# Designing a minibinder for a cyanobacterial protein

The target was a putative low-complexity protein from Cyanophyceae, or possibly one domain of it.

Target sequence: MGRRWDVGLVSAGLVMLLVACNSTKDLQKFQTTSRCSKCQLRGANLSGQTFTTAVLTGTDLASANLSRVVLTGADLRGVNLRNANLEGANLEGANLGEADLSGANLAGANLRQANLFKAQLPGANLAKTDLRQAVLFGTNLTDTQLAQADLVGANYSDSTQFPPGFNPVSQLMERLK

Starting binder sequence: LERRKRLLEEKIENTIRILDWQEKEYARTPESDGEKKAELAEFIEYLKNFLEETIEELERVEALMQ

Predicted complex (target, then binder):
Amino acid sequence: MGRRWDVGLVSAGLVMLLVACNSTKDLQKFQTTSRCSKCQLRGANLSGQTFTTAVLTGTDLASANLSRVVLTGADLRGVNLRNANLEGANLEGANLGEADLSGANLAGANLRQANLFKAQLPGANLAKTDLRQAVLFGTNLTDTQLAQADLVGANYSDSTQFPPGFNPVSQLMERLK
Amino acid sequence: LERRKRLLEEKIENTIRILDWQEKEYARTPESDGEKKAELAEFIEYLKNFLEETIEELERVEALMQ
């Protein structure tokens, strides 16, 4: 009976359409209000836009284009930013607690004074990233070239996961005691 | 000493801001998520210790500038 394959294709197409419709509503909500918690913004293009003190807690922004976005002071707790483009983004003072930044491009991004408590950055591009005075308590920085970032005054703890051979003292970081 | 004073003031301000975030997150974390509450409490404690030490250092620097 080959009739079941036609139903499967139609169902998959309907699911893709419903997902696209929800993403459009979430994008409009965020662009209108600067607030979109637990939203679906995967692959969204927000490059160059400004959203100071935005709220995006728990939102899926995987693979989004956020290059040169302004998200200063934003609430980004638990956000999914896997493989997102954040090149040149301004995230100064943002709360990225428990965010997933695995494989994200943060080249040239401003993360000065950001909270990265338990954030995940394995494989992130940190070239010329400004991490001065950022809080890296429990942050996962494995598989990064972390020494390419500016870490002066950044805080770390015993639970912070560094790349092999990285020395936080030589980078003028400060240990939380 | 003026650069050191300014650096310490920035550290204090930033630590207070992050502490405010974490205390609010602690308050809204349900008691059923005890592991998260414990992790937040540990982080809050470290931030309070760092804040206290930084304030004391600022006071020492200010005394030297008189």

All structures and binding effects described here were computed, and none should be taken as an experimental finding.

## 1. Lys36 to Met

For the Lys36 to Met variant, predicted binding was about the same as for the starting design, which remained the parent. On the binder's second helix, Lys36 had formed a salt bridge with target Glu98. Methionine instead rested against target Glu98 and Lys118, perhaps making up for the lost charge pair through packing.

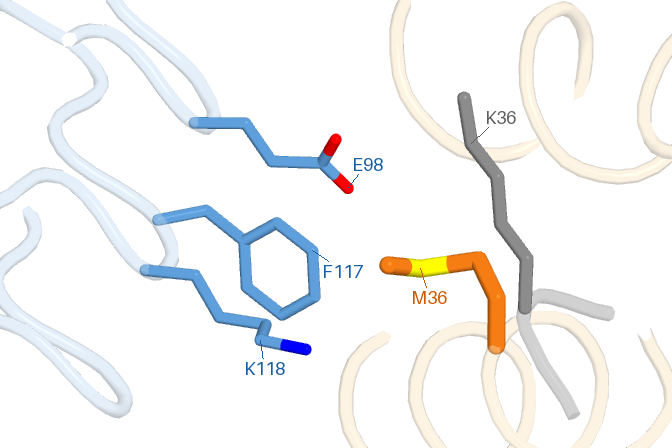
Binder Lys36 (gray) to Met (orange), with target Glu98, Phe117 and Lys118 in blue. Each close-up shows one of several predicted models, with close polar atoms joined by dashes; a bond that most other predictions lack is treated as absent in the text.

## 2. Leu7 to Tyr

Swapping Leu7 to Tyr gave a stronger predicted binder. The leucine, on the first helix, had only grazed target Gln133, whereas tyrosine hydrogen-bonded to target Glu174. Its longer reach and hydroxyl tip probably suited this polar patch. This design became the parent.

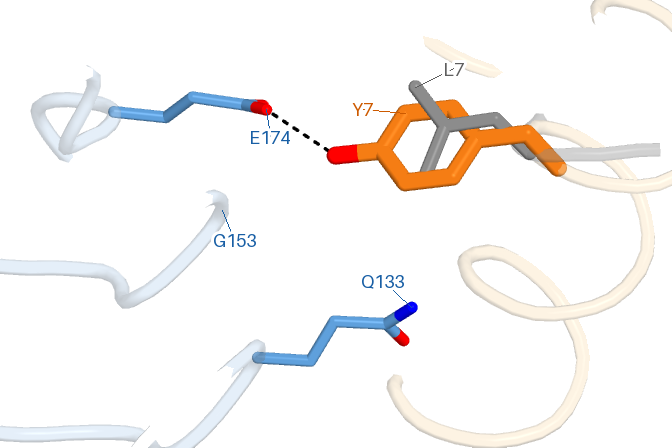
Leu7 to Tyr, with target Gln133, Gly153 and Glu174.

## 3. Trp21 to Met

With Trp21 changed to Met, affinity was expected to fall sharply. The first-helix tryptophan had lain against target Asn95, and the variant could not be placed reliably on the target. A flexible methionine may have been a poor replacement for a broad, rigid ring. Trp21 stayed.

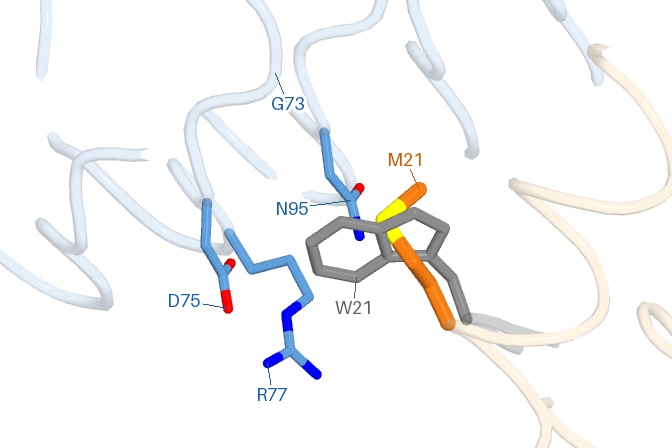
Trp21 to Met, with target Gly73, Asp75, Arg77 and Asn95.

## 4. Gln22 to Glu

Following Gln22 to Glu, the target was predicted to be bound better than by the parent. This first-helix position kept its hydrogen bond to target Asn115 and gained a salt bridge with target Arg77, against which binder Glu25 now also packed. Adding negative charge without changing shape apparently outweighed two side effects: binder Glu25 sat near the like-charged target Glu98, and binder Phe50 lost contact with target Glu174. Glu22 joined Tyr7 in the new parent.

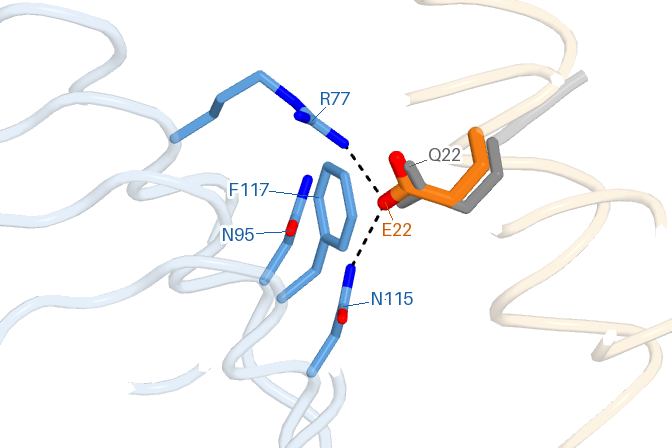
Gln22 to Glu, with target Arg77, Asn95, Asn115 and Phe117.

## 5. Phe43 to Ile and Tyr46 to Ser

Per the model, binding after Phe43 to Ile and Tyr46 to Ser moved steeply downward. On the second helix, Phe43 had nestled against target Phe117, Val135 and Phe137, but isoleucine missed Val135. Ser46 replaced tyrosine's packing against target Phe137, Leu176 and Lys177 with a hydrogen bond to the Lys177 backbone. Binder Glu10 also lost its hydrogen bond to target Gln133. Thinner hydrophobic coverage was a plausible cause, though this design could not separate the substitutions. Both were dropped.

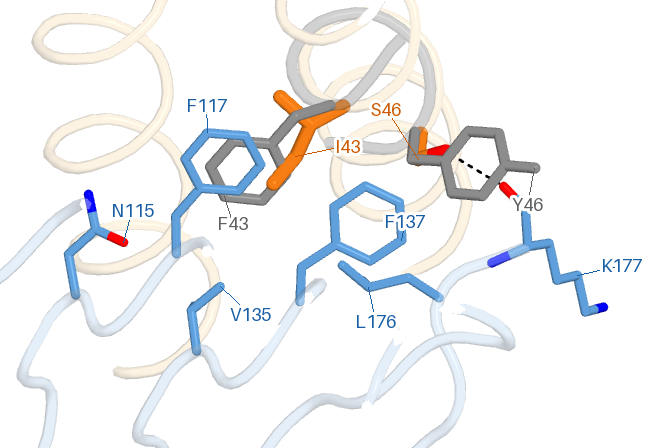
Phe43 to Ile and Tyr46 to Ser, with target Phe117, Val135, Phe137, Leu176 and Lys177.

## 6. Glu25 to Lys

Incorporating Glu25 to Lys greatly reduced predicted affinity. This first-helix residue switched its salt bridge from target Arg77 to target Glu98. Binder Glu22 lost its own bridge to Arg77, while binder Glu10 and Leu40 parted from target Gln133 and Phe117, respectively. Pairing with Arg77 seemed to matter more than relieving repulsion near Glu98, and Glu25 stayed.

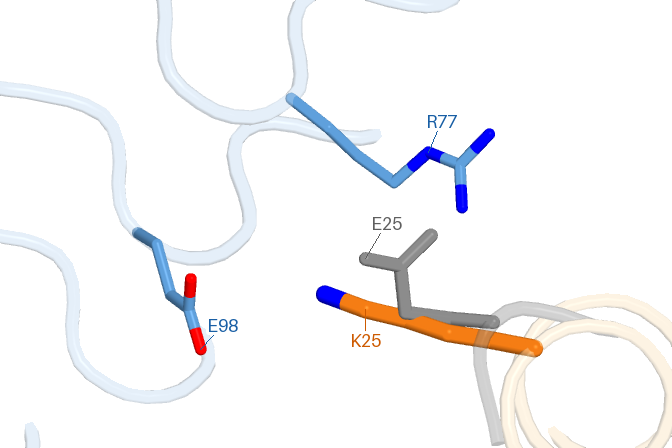
Glu25 to Lys, with target Arg77 and Glu98.

## 7. Phe43 to Trp

For the Phe43 to Trp variant, modelled binding was far worse than the parent's. No dependable bound arrangement emerged. Tryptophan is also aromatic, but its double ring may have been too bulky for the patch formed by target Phe117, Val135 and Phe137. The parent was retained.

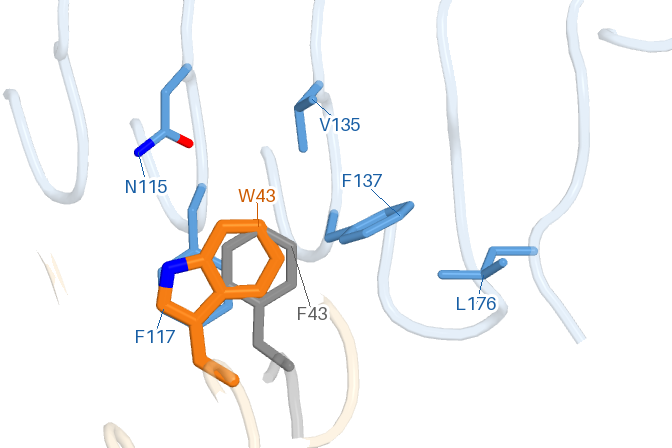
Phe43 to Trp, with target Asn115, Phe117, Val135 and Phe137.

## 8. Lys11 to Ala and Lys36 to Asn

With Lys11 swapped to Ala and Lys36 to Asn, the binder ended up weaker in the prediction. First-helix Lys11 had leaned on target Gln133 and hydrogen-bonded to target Asn155 and the Gly153 backbone, while alanine merely brushed Gln133. Asn36 traded the salt bridge with target Glu98 for a hydrogen bond to target Lys118, and binder Glu10 lost its bond to Gln133. Either substitution could have been responsible, and neither was kept.

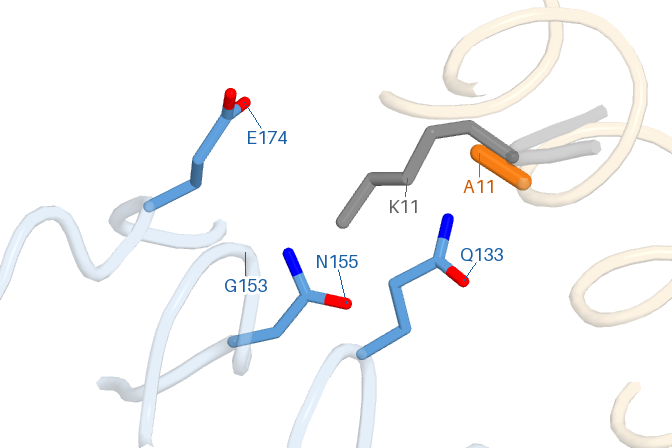
Lys11 to Ala, with target Gln133, Gly153, Asn155 and Glu174.

## 9. Tyr7 to His

With Tyr7 changed to His, affinity was expected to decrease greatly. The parent's tyrosine touched target Gln133 and hydrogen-bonded to target Glu174. Histidine may have been too short to do both, although the complex was too uncertain to show this. Tyr7 stayed.

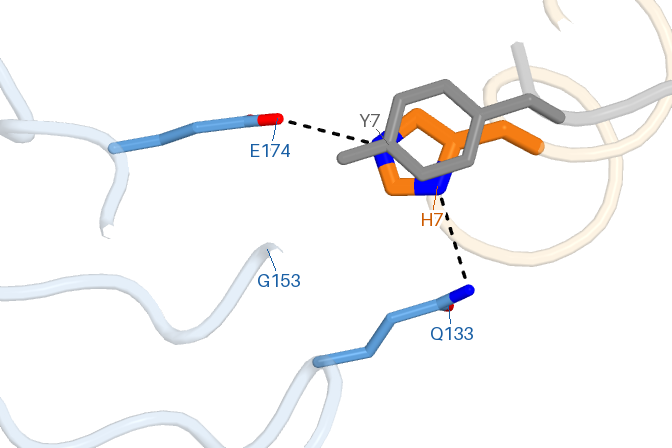
Tyr7 to His, with target Gln133, Gly153 and Glu174.

## 10. Glu10 to Met and Phe43 to Asn

Following Glu10 to Met and Phe43 to Asn, the target was predicted to be bound far worse than by the parent. First-helix Glu10 had made a salt bridge with target Arg112 and a hydrogen bond with target Gln133. The pair removed that charge and put a small polar group at the hydrophobic position 43. Either could have hurt, and the design, which had no reliable placement, was dropped.

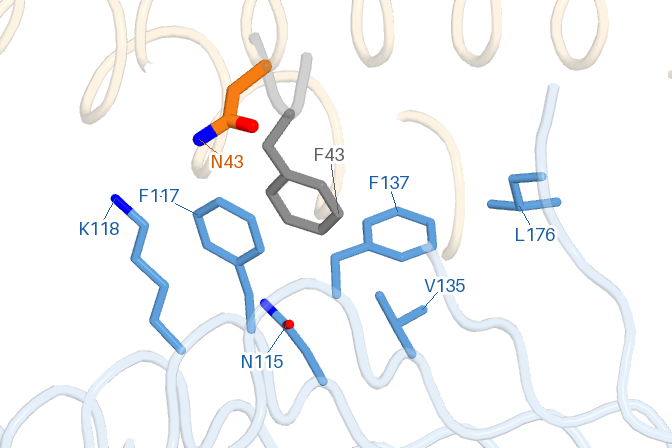
Phe43 to Asn, with target Phe117, Lys118, Val135 and Phe137.

## 11. Phe43 to Leu

Per the model, binding after Phe43 to Leu fell far below the parent's. The binder's position on the target was left unresolved. Since leucine is also hydrophobic, this suggested that target Phe117, Val135 and Phe137 favored phenylalanine's particular size and flat shape. Phe43 stayed.

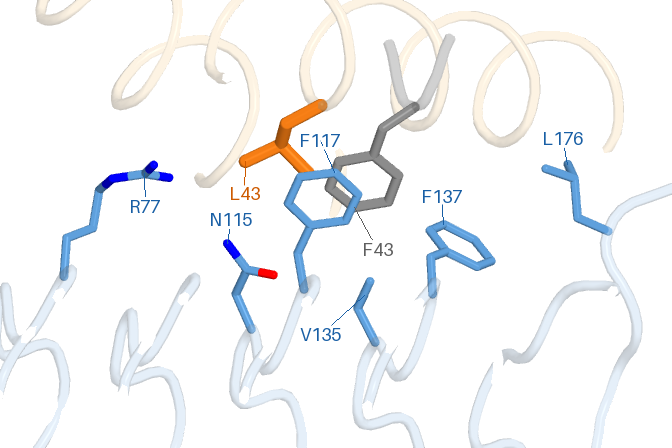
Phe43 to Leu, with target Phe117, Val135, Phe137 and Leu176.

## 12. Phe43 to Ile and Phe50 to Arg

Incorporating Phe43 to Ile and Phe50 to Arg cut predicted affinity severely. The second helix lost two aromatic rings and gained a charge where Phe50 had met the hydrophobic target Leu176. There was no trustworthy complex to inspect, and each substitution's share was unknown. Neither was kept.

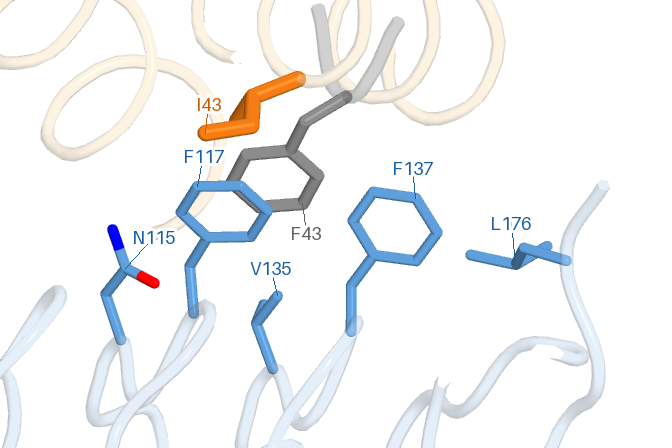
Phe43 to Ile, with target Asn115, Phe117, Val135, Phe137 and Leu176.

## 13. Asn14 to Tyr and Leu40 to Trp

For the variant combining Asn14 to Tyr and Leu40 to Trp, computed binding was much worse. On the first helix, Tyr14 still touched target Gln113 but lacked asparagine's hydrogen bond to the target Gln133 backbone. On the second, Trp40 met target Arg77 instead of Phe117. Binder Glu10 lost its links to target Arg112 and Gln133, and binder Lys11 no longer rested on Gln133. The added bulk may have unsettled the fit, and the pair was dropped.

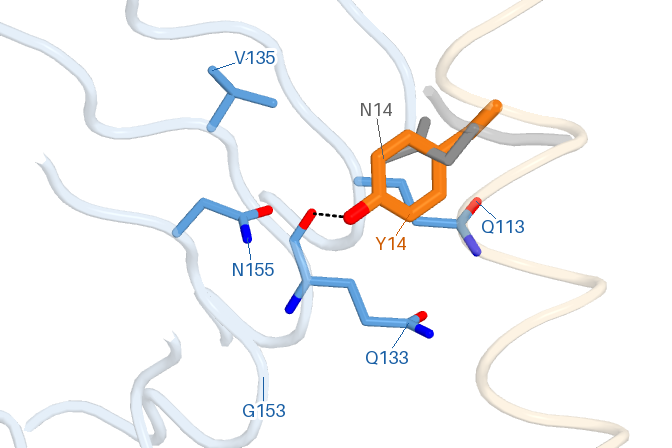
Asn14 to Tyr, with target Gln113, Gln133 and Val135.

## 14. Phe50 to Thr

Swapping Phe50 to Thr left predicted binding much like the parent's. Threonine still touched target Leu176, suggesting that a large ring was unnecessary here. Binder Lys11 lost its contacts with target Gln133, Gly153 and Asn155, and it was unclear why this cost so little. The parent stood.

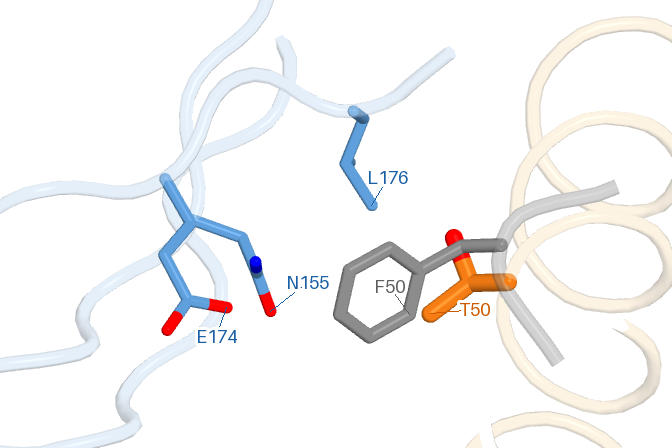
Phe50 to Thr, with target Asn155, Glu174 and Leu176.

## 15. Glu45 to Ala and Tyr46 to Ser

With Glu45 changed to Ala and Tyr46 to Ser, affinity was expected to increase. Position 45, on the second helix, had no consistent target contact before or after. Ser46 gave up packing against target Leu176 and Lys177 but still touched Phe137 and hydrogen-bonded to the Lys177 backbone. That bond or alanine's preference for helices may have helped, though neither substitution was tested alone. The result also pointed to Ile43 as the likelier problem in design 5. This design became the parent.

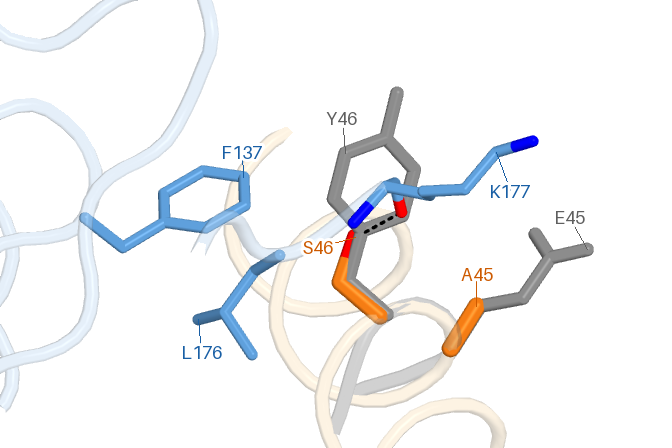
Glu45 to Ala and Tyr46 to Ser, with target Phe137, Leu176 and Lys177.

## 16. Glu22 to Asp and Glu25 to Leu

Following Glu22 to Asp and Glu25 to Leu, the target was predicted to be bound worse than by the parent. The shorter Asp22 kept the hydrogen bond to target Asn115 but lost the salt bridge with target Arg77, which Leu25 only skimmed. Binder Arg28 also came close to that arginine. Losing both salt bridges and adding repulsion probably explained the decline, and neither substitution was kept.

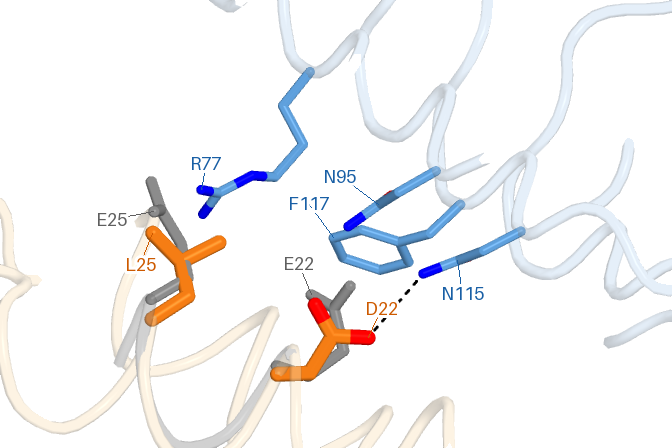
Glu22 to Asp and Glu25 to Leu, with target Arg77, Asn95, Asn115 and Phe117.

## What this target wants from a binder

Design 15 was the best overall, carrying Leu7 to Tyr, Gln22 to Glu, Glu45 to Ala and Tyr46 to Ser. It was predicted to bind far better than the starting design, with a confidently modelled interface.

Final binder sequence: LERRKRYLEEKIENTIRILDWEEKEYARTPESDGEKKAELAEFIASLKNFLEETIEELERVEALMQ

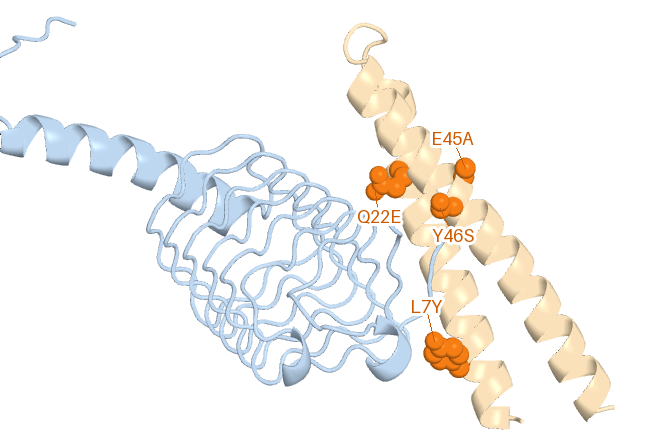
The final complex, with the target in pale blue, the binder in pale orange and side chains that differ from the start as orange spheres.

The predictions favored two helices laid against the target's loops, with three aromatic anchors. Binder Phe43 covered target Phe117, Val135 and Phe137, and every design that replaced it fared far worse. Binder Trp21 spread its broad ring over target Ala94, Asn95 and Asn115, while binder Tyr7 reached target Glu174 with its hydroxyl.

They also favored glutamates at binder positions 22 and 25, both paired with target Arg77. The polar contacts of binder Glu10, Lys11 and Asn14 and the packing of Leu40 were of less certain value, since these residues changed only in double substitutions. There was more freedom elsewhere on the second helix, where Met36 and Thr50 were tolerated and the small Ala45 and Ser46 helped as a pair.

The predictions argued against shrinking the aromatic anchors, enlarging Phe43, adding bulk at positions 14 and 40 together, and removing or reversing the negative charge facing target Arg77.